A lone tryptophan stands out among the aliphatic and charged residues of a largely helical site on the target, a DUF4333 domain-containing protein from Streptomyces sp. TRM68367.

Target sequence: MAAVAGVITYVLAGKDLQHTTLDRLGLKVKVDGHPAVDRTILEARIEGWYNPLPWIGRKIHDVSCPAHLKAVVGTEEMCTARTDDGRVSIPVRVVRIEGDPTKVKVFWKFER

Starting nanobody: EVQLQASGGGFVQPGGSLRLSCAASGYIGIFAYVGWFRQAPGKEREFVSAITTGPGITTYYADSVKGRFTISRDNSKNTVYLQMNSLRAEDTATYYCAPALRKPGGFIPVFEDYWGQGTQVTVSS

Predicted starting complex, target first:
Amino acid sequence: MAAVAGVITYVLAGKDLQHTTLDRLGLKVKVDGHPAVDRTILEARIEGWYNPLPWIGRKIHDVSCPAHLKAVVGTEEMCTARTDDGRVSIPVRVVRIEGDPTKVKVFWKFER
Amino acid sequence: EVQLQASGGGFVQPGGSLRLSCAASGYIGIFAYVGWFRQAPGKEREFVSAITTGPGITTYYADSVKGRFTISRDNSKNTVYLQMNSLRAEDTATYYCAPALRKPGGFIPVFEDYWGQGTQVTVSS
């Protein structure tokens, strides 16, 4: 029981690291001529994975990201969300990019 | 992670009925809403209907389909349905299901490359 719960916690806590593959429609989203992760992807993924268990993160809603996330390592933006106690800031950053110009896999991370 | 696949389209006469299915391959509870959207040739994609994924069921409809379409879900099958009655020629479109976000201006789909191709509905005499 404890070993299984520990493995589940480890896996779900690691979902603050996300990956998005930009292919057909995704490659049409651009920031400064670079492919970008659409902000609706950021908002939905953060909303879904911020609080996967009661002891990981906290309840949030109304996640809002100000821009598409440019697919360049080190790109950052500050998304926001609401909690029962008010608004919180959620830093988002591109950590790694793989693939070629026709299929770009973006690894990005949000902070809890 | 979660893939949504729409099915159940076809050819039908005006006034006819079809039921579309949106099968999910994963836990859809991480999304607040699942929605149906449609796109006719030469037109922009438009919102059709949405349903909450949590324990409480709330449904939403575009004005053009209210009273004719019913969205529902079956938790045991991890599937969302769109029952379409009293179909009209203007309902002809490719129908997509996608996770949805509620915005002040209405529902928008989450823009991901790997959610399904949609299902064609053609209403013609």

All structures and binding outcomes here are computed predictions, not laboratory measurements. Numbering is sequential along each chain, not by an antibody scheme. Mutations are always in the binder, and each design is compared with the parent sequence, the best so far.

Q: What does p.Ile30Asp do to affinity for the target?

A: It sharply lowers predicted affinity. Ile30, in the CDR1 loop, only grazes target Trp49, yet with aspartate no reliable complex emerges. So faint a contact does not explain the loss. The parent sequence stays.

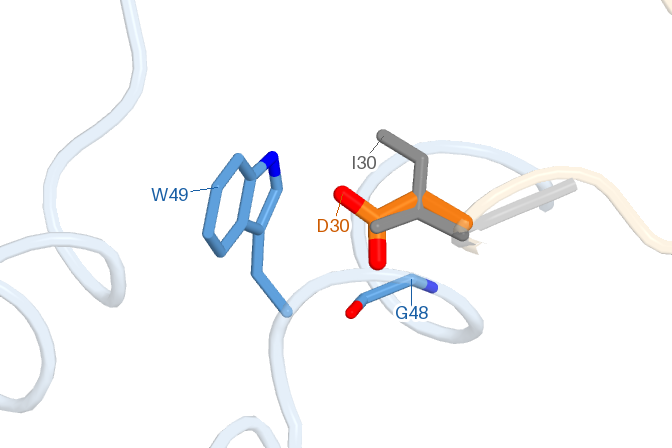
The p.Ile30Asp mutation overlaid on the parent pose, with the old side chain gray, the new one orange, and target Gly48 and Trp49 blue. The close-ups each come from a single predicted structure, whose polar contacts are dashed; a bond that most other predictions lack is treated as absent in the text.

Q: What is the binding consequence of p.Lys103Tyr + p.Phe111Leu + p.Asp113Phe?

A: Greatly reduced predicted binding. In the parent's CDR3 loop, Lys103 forms a salt bridge with target Glu43. Phe111 rests against target Leu25, Val29 and Asp38, with a backbone hydrogen bond to Thr40, while Asp113 hydrogen-bonds to the backbone of target Leu25 and Gly26. The mutant cannot be placed confidently, perhaps partly because both charged groups are gone.

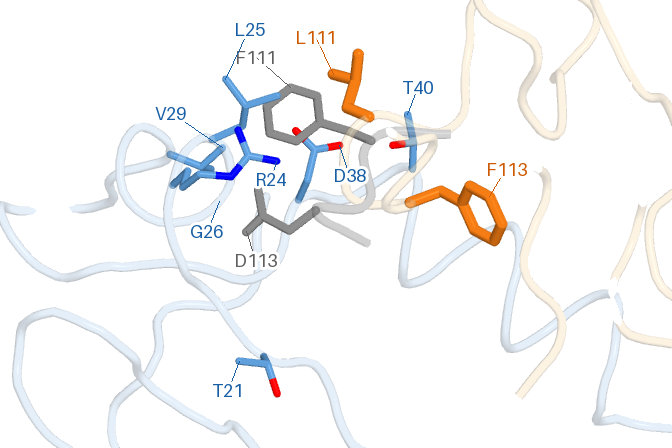
The p.Phe111Leu + p.Asp113Phe mutations overlaid on the parent pose near target Leu25, Gly26 and Val29.

Q: What's the binding outcome of p.Ile30Phe + p.Leu101Arg + p.Phe111Tyr?

A: A large predicted reduction. Leu101 in CDR3 normally lies against target Thr40 and Glu43. Arginine could in principle pair with that glutamate, but no dependable pose results, and any of the mutations may be responsible.

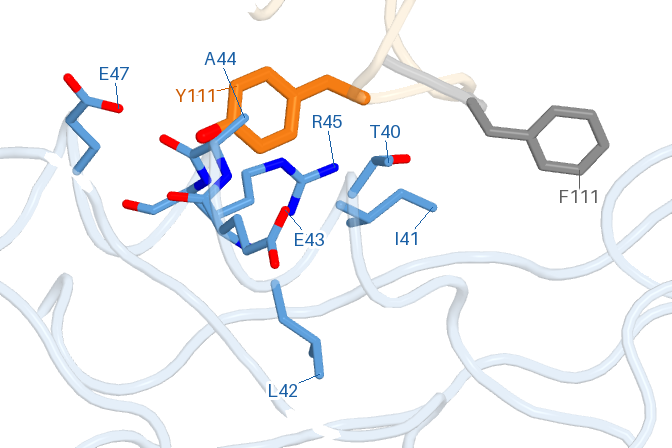
The p.Phe111Tyr mutation overlaid on the parent pose, with target Thr40, Ile41 and Ala44.

Q: What does p.Ile30Met + p.Leu101Phe + p.Phe111Leu do to affinity?

A: It lowers modelled affinity steeply. These positions stay hydrophobic, yet the binder's placement becomes uncertain. Greasiness alone seems insufficient to preserve the packing around target Leu25 and Thr40.

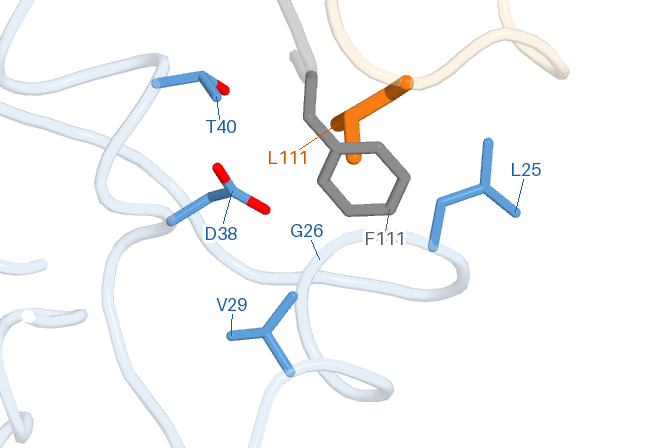
The p.Phe111Leu mutation with target Leu25, Val29, Asp38 and Thr40.

Q: What is the binding consequence of p.Phe111Leu alone?

A: Much weaker predicted binding, with no settled pose. Leucine probably cannot cover target Leu25, Val29 and Asp38 as the broad ring does, and no other mutation compensates. This may also contribute to the earlier losses involving Leu111.

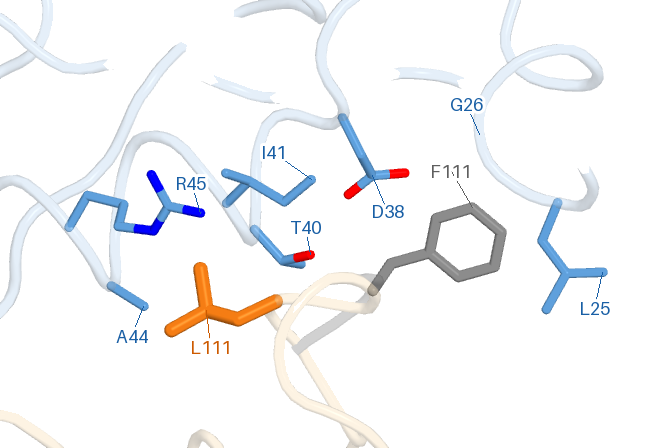
The p.Phe111Leu mutation overlaid on the parent pose near target Leu25, Asp38 and Thr40.

Q: What's the binding outcome of p.Lys103Gln + p.Ile108Arg + p.Phe111Trp?

A: A large computed reduction. Glutamine cannot keep the salt bridge to target Glu43, arginine adds charge where CDR3's Ile108 brushes target Thr40, and tryptophan enlarges the ring at 111. The pose is unreliable, and these effects cannot be separated.

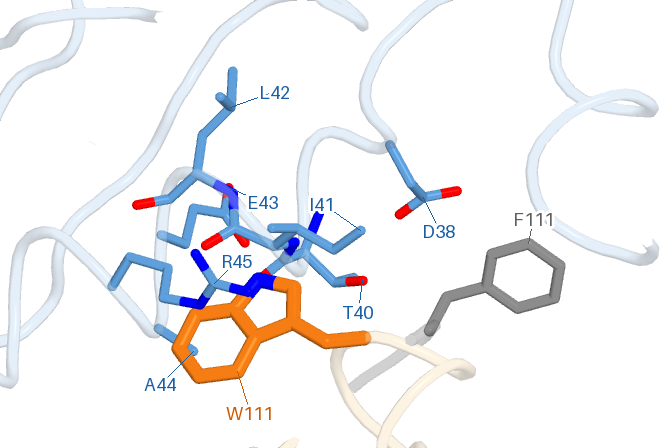
The p.Phe111Trp mutation overlaid on the parent pose, with target Asp38, Thr40 and Ile41.

Q: What does p.Leu101Lys + p.Phe111Ile + p.Asp113Gly do to affinity?

A: It lowers predicted affinity. Lysine puts a charge at a packing position, isoleucine removes the ring, and glycine deletes the side chain that bonds to target Leu25 and Gly26. No trustworthy complex shows what replaces those contacts.

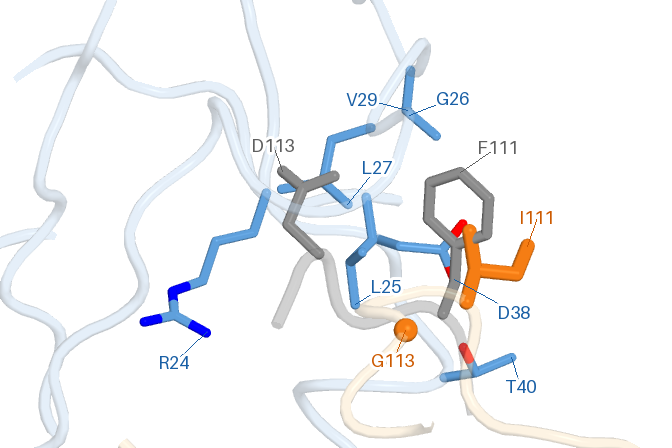
The p.Phe111Ile + p.Asp113Gly mutations with target Leu25, Gly26 and Val29.

Q: What is the binding consequence of p.Ile108Tyr + p.Val110Leu + p.Asp113His?

A: Greatly reduced modelled binding. Val110 in CDR3 sits against target Thr40 and Ile41. Every replacement is bulkier, so crowding is plausible, though there is no clear pose to confirm it.

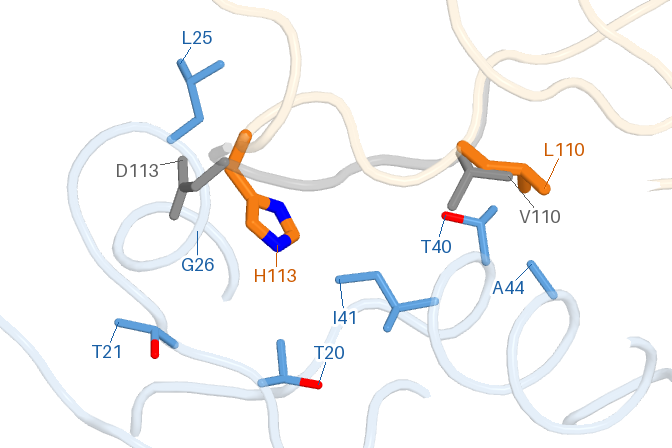
The p.Val110Leu + p.Asp113His mutations overlaid on the parent pose near target Leu25, Thr40 and Ile41.

Q: What's the binding outcome of p.Phe111Pro + p.Glu112Asn?

A: A predicted reduction, with uncertain placement. Glu112 in CDR3 has no lasting target contact to lose. Proline lacks both an aromatic ring and a backbone NH, so it may disturb the packing and the hydrogen bond to target Thr40.

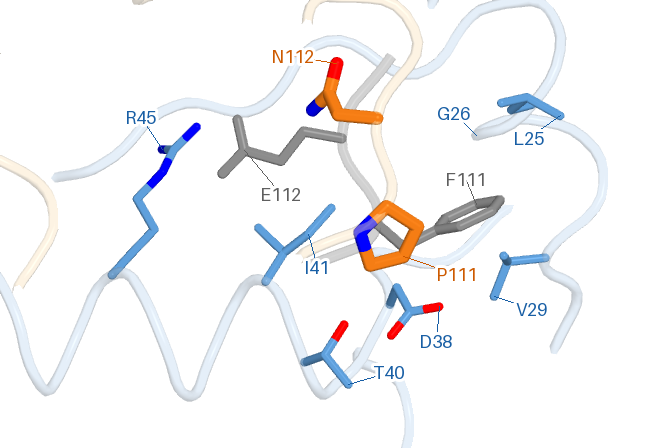
The p.Phe111Pro + p.Glu112Asn mutations with target Val29, Asp38 and Thr40.

Q: What does p.Leu101Ala do to affinity?

A: It sharply lowers expected affinity and leaves the pose unresolved. A methyl group is probably too short to replace leucine against target Thr40 and Glu43. The starting nanobody remains the parent sequence.

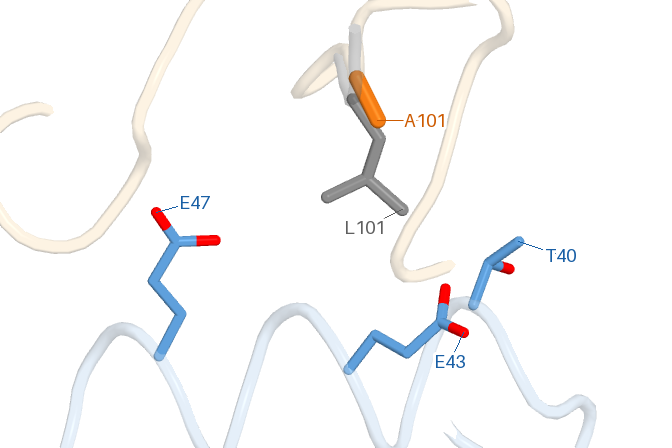
The p.Leu101Ala mutation overlaid on the parent pose near target Thr40, Glu43 and Glu47.

Q: What is the binding consequence of p.Phe31Tyr + p.Phe111Ser + p.Asp113Ile?

A: Enhanced predicted binding. In CDR1, Phe31 hardly reaches target Ala44, whereas Tyr31 packs against Ala44 and Arg45 and hydrogen-bonds to the arginine, plausibly through its added hydroxyl. Ser111 gives up target Leu25 and Val29 but touches Asp38 and Ile41 and keeps the backbone bond to Thr40. Ile113 lies against target Leu25 and Gly26 without aspartate's hydrogen bonds.

The CDR1 gain may offset the lost ring, although no mutation is tested alone. This design becomes the parent sequence.

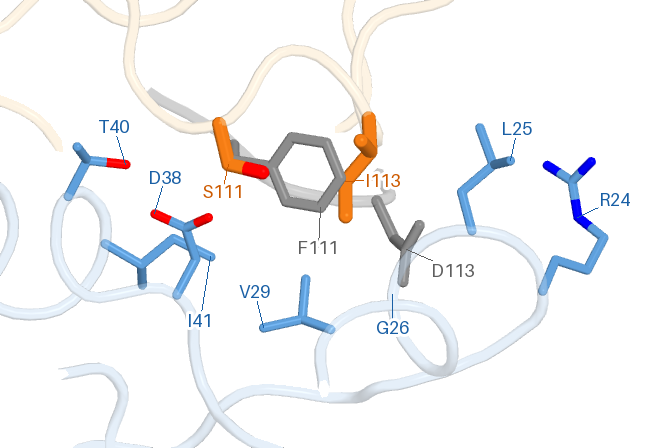
The p.Phe111Ser + p.Asp113Ile mutations with target Leu25, Gly26, Asp38, Thr40 and Ile41.

Q: What's the binding outcome of p.Arg102His + p.Val110Gln?

A: A large predicted reduction, without a convincing pose. Arg102 in CDR3 only skims target Glu47, while Val110 meets target Thr40 and Ile41. A longer, polar glutamine may suit that surface poorly, but the histidine could also contribute.

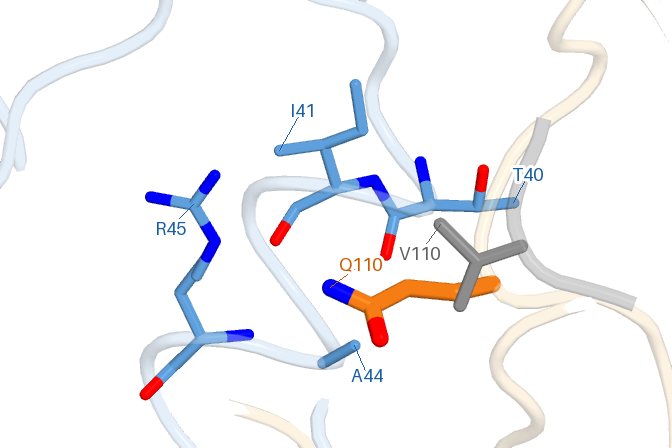
The p.Val110Gln mutation overlaid on the parent pose near target Thr40 and Ile41.

Q: What does p.Leu101Gly + p.Ser111Pro do to affinity?

A: It lowers computed affinity steeply. Glycine removes the side chain now resting on target Glu43 and Ala44, and proline constrains the backbone that bonds to target Thr40. Either could explain why no reliable complex appears.

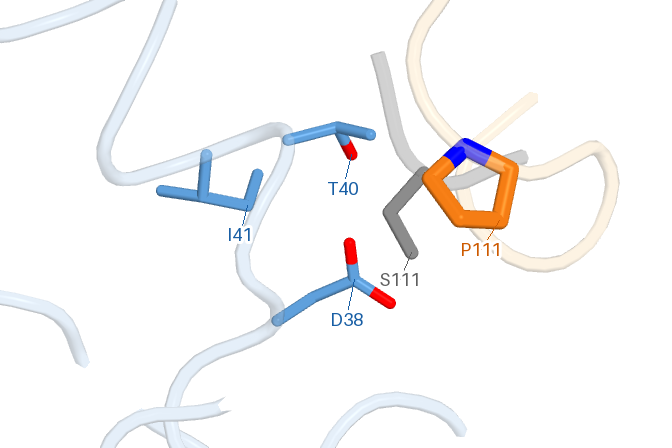
The p.Ser111Pro mutation with target Asp38, Thr40 and Ile41.

Q: What is the binding consequence of p.Ile30Asp + p.Glu112Tyr?

A: Enhanced modelled binding. In this parent, Ile30 leans on target Arg45; aspartate keeps that contact and adds a hydrogen bond to target Trp49, whose indole NH is a natural donor. Tyr112, unlike the unengaged glutamate, covers target Leu25, Val29 and Asp38, the patch Phe111 occupies in the starting design. Meanwhile, Ser111 loses its packing against target Asp38 and Ile41, and Ile113 leaves target Leu25.

Since p.Ile30Asp alone harms the starting design, its effect apparently depends on the surrounding sequence. Both mutations carry forward.

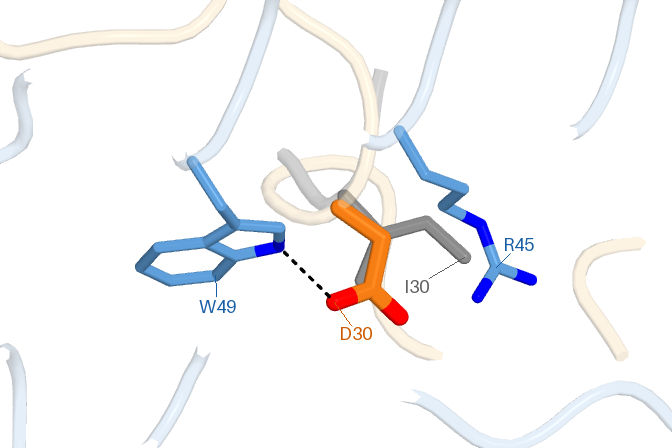
The p.Ile30Asp mutation with target Arg45 and Trp49.

Q: What's the binding outcome of p.Pro104Asp?

A: A predicted improvement. Pro104 in CDR3 rests against target Asp62, whereas Asp104 makes a backbone hydrogen bond to it. Binder Ala32 also gains contact with target Glu47. Replacing proline frees a backbone NH, and the gains seem to outweigh bringing two negative charges close together. The mutation joins the parent sequence.

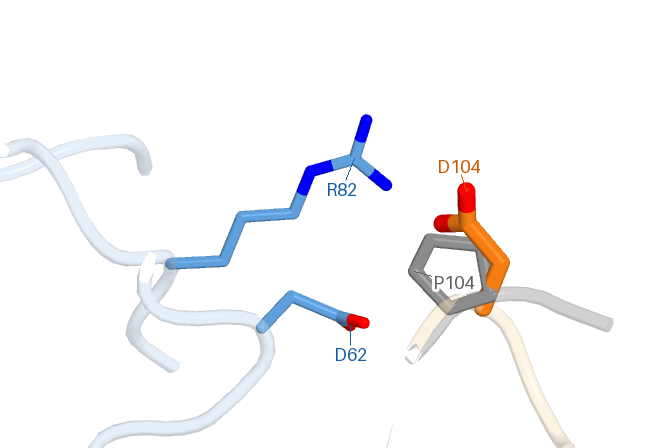
The p.Pro104Asp mutation with target Asp62 and Arg82.

Q: What does p.Tyr31Phe + p.Val110Ser + p.Ser111Gly do to affinity?

A: It sharply lowers predicted affinity, and the pose becomes uncertain. Phenylalanine lacks the hydroxyl that likely bonds to target Arg45, serine offers target Ile41 less nonpolar surface, and glycine may loosen the backbone beside target Thr40. Their individual shares are unknown, and none is kept.

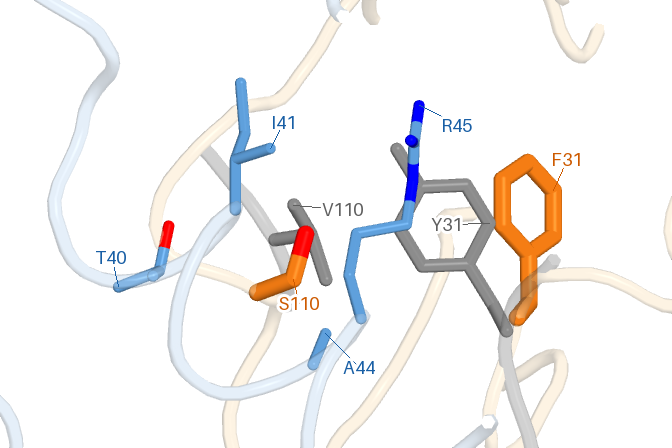
The p.Tyr31Phe + p.Val110Ser mutations overlaid on the parent pose near target Ile41, Ala44 and Arg45.

The best design overall is p.Ile30Asp + p.Phe31Tyr + p.Pro104Asp + p.Phe111Ser + p.Glu112Tyr + p.Asp113Ile. Its predicted binding is far better than the starting nanobody's, and its interface is modelled with confidence.

Final sequence: EVQLQASGGGFVQPGGSLRLSCAASGYIGDYAYVGWFRQAPGKEREFVSAITTGPGITTYYADSVKGRFTISRDNSKNTVYLQMNSLRAEDTATYYCAPALRKDGGFIPVSYIYWGQGTQVTVSS

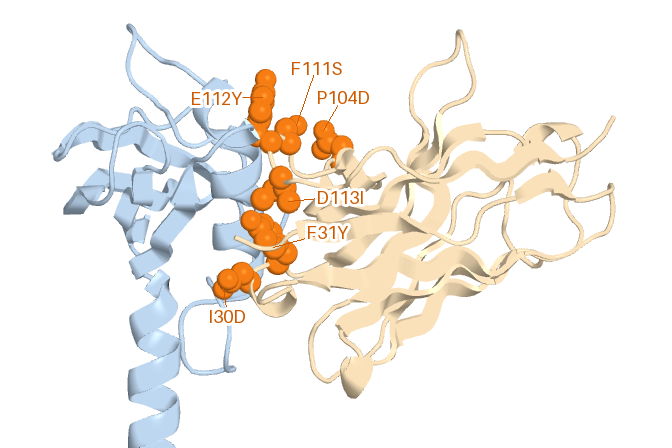
The final complex, with the target pale blue, the binder pale orange and the mutated side chains as orange spheres.

Against this target, the predictions favor a CDR1 that combines packing with hydrogen bonds: Tyr31 at target Ala44 and Arg45 and, in that setting, Asp30 at target Trp49. In CDR3 they favor aliphatic side chains, with Leu101 on target Glu43 and Ala44 and Val110 on target Ile41. They also favor a positive Lys103 paired with target Glu43, and backbone hydrogen bonds from Asp104 and Ser111 to target Asp62 and Thr40, respectively. An aromatic ring suits the patch around target Val29: in the final model Tyr112 covers target Lys28, Val29 and Asp38, while Ile113 meets target Ile41 and Tyr114 meets target Leu25.

The predictions disfavor trimming Leu101 to alanine, and introducing Leu111 or Asp30 alone into the starting sequence. Proline at 111 and replacements of Lys103 or Val110 also look best avoided, although that evidence comes only from combined mutations.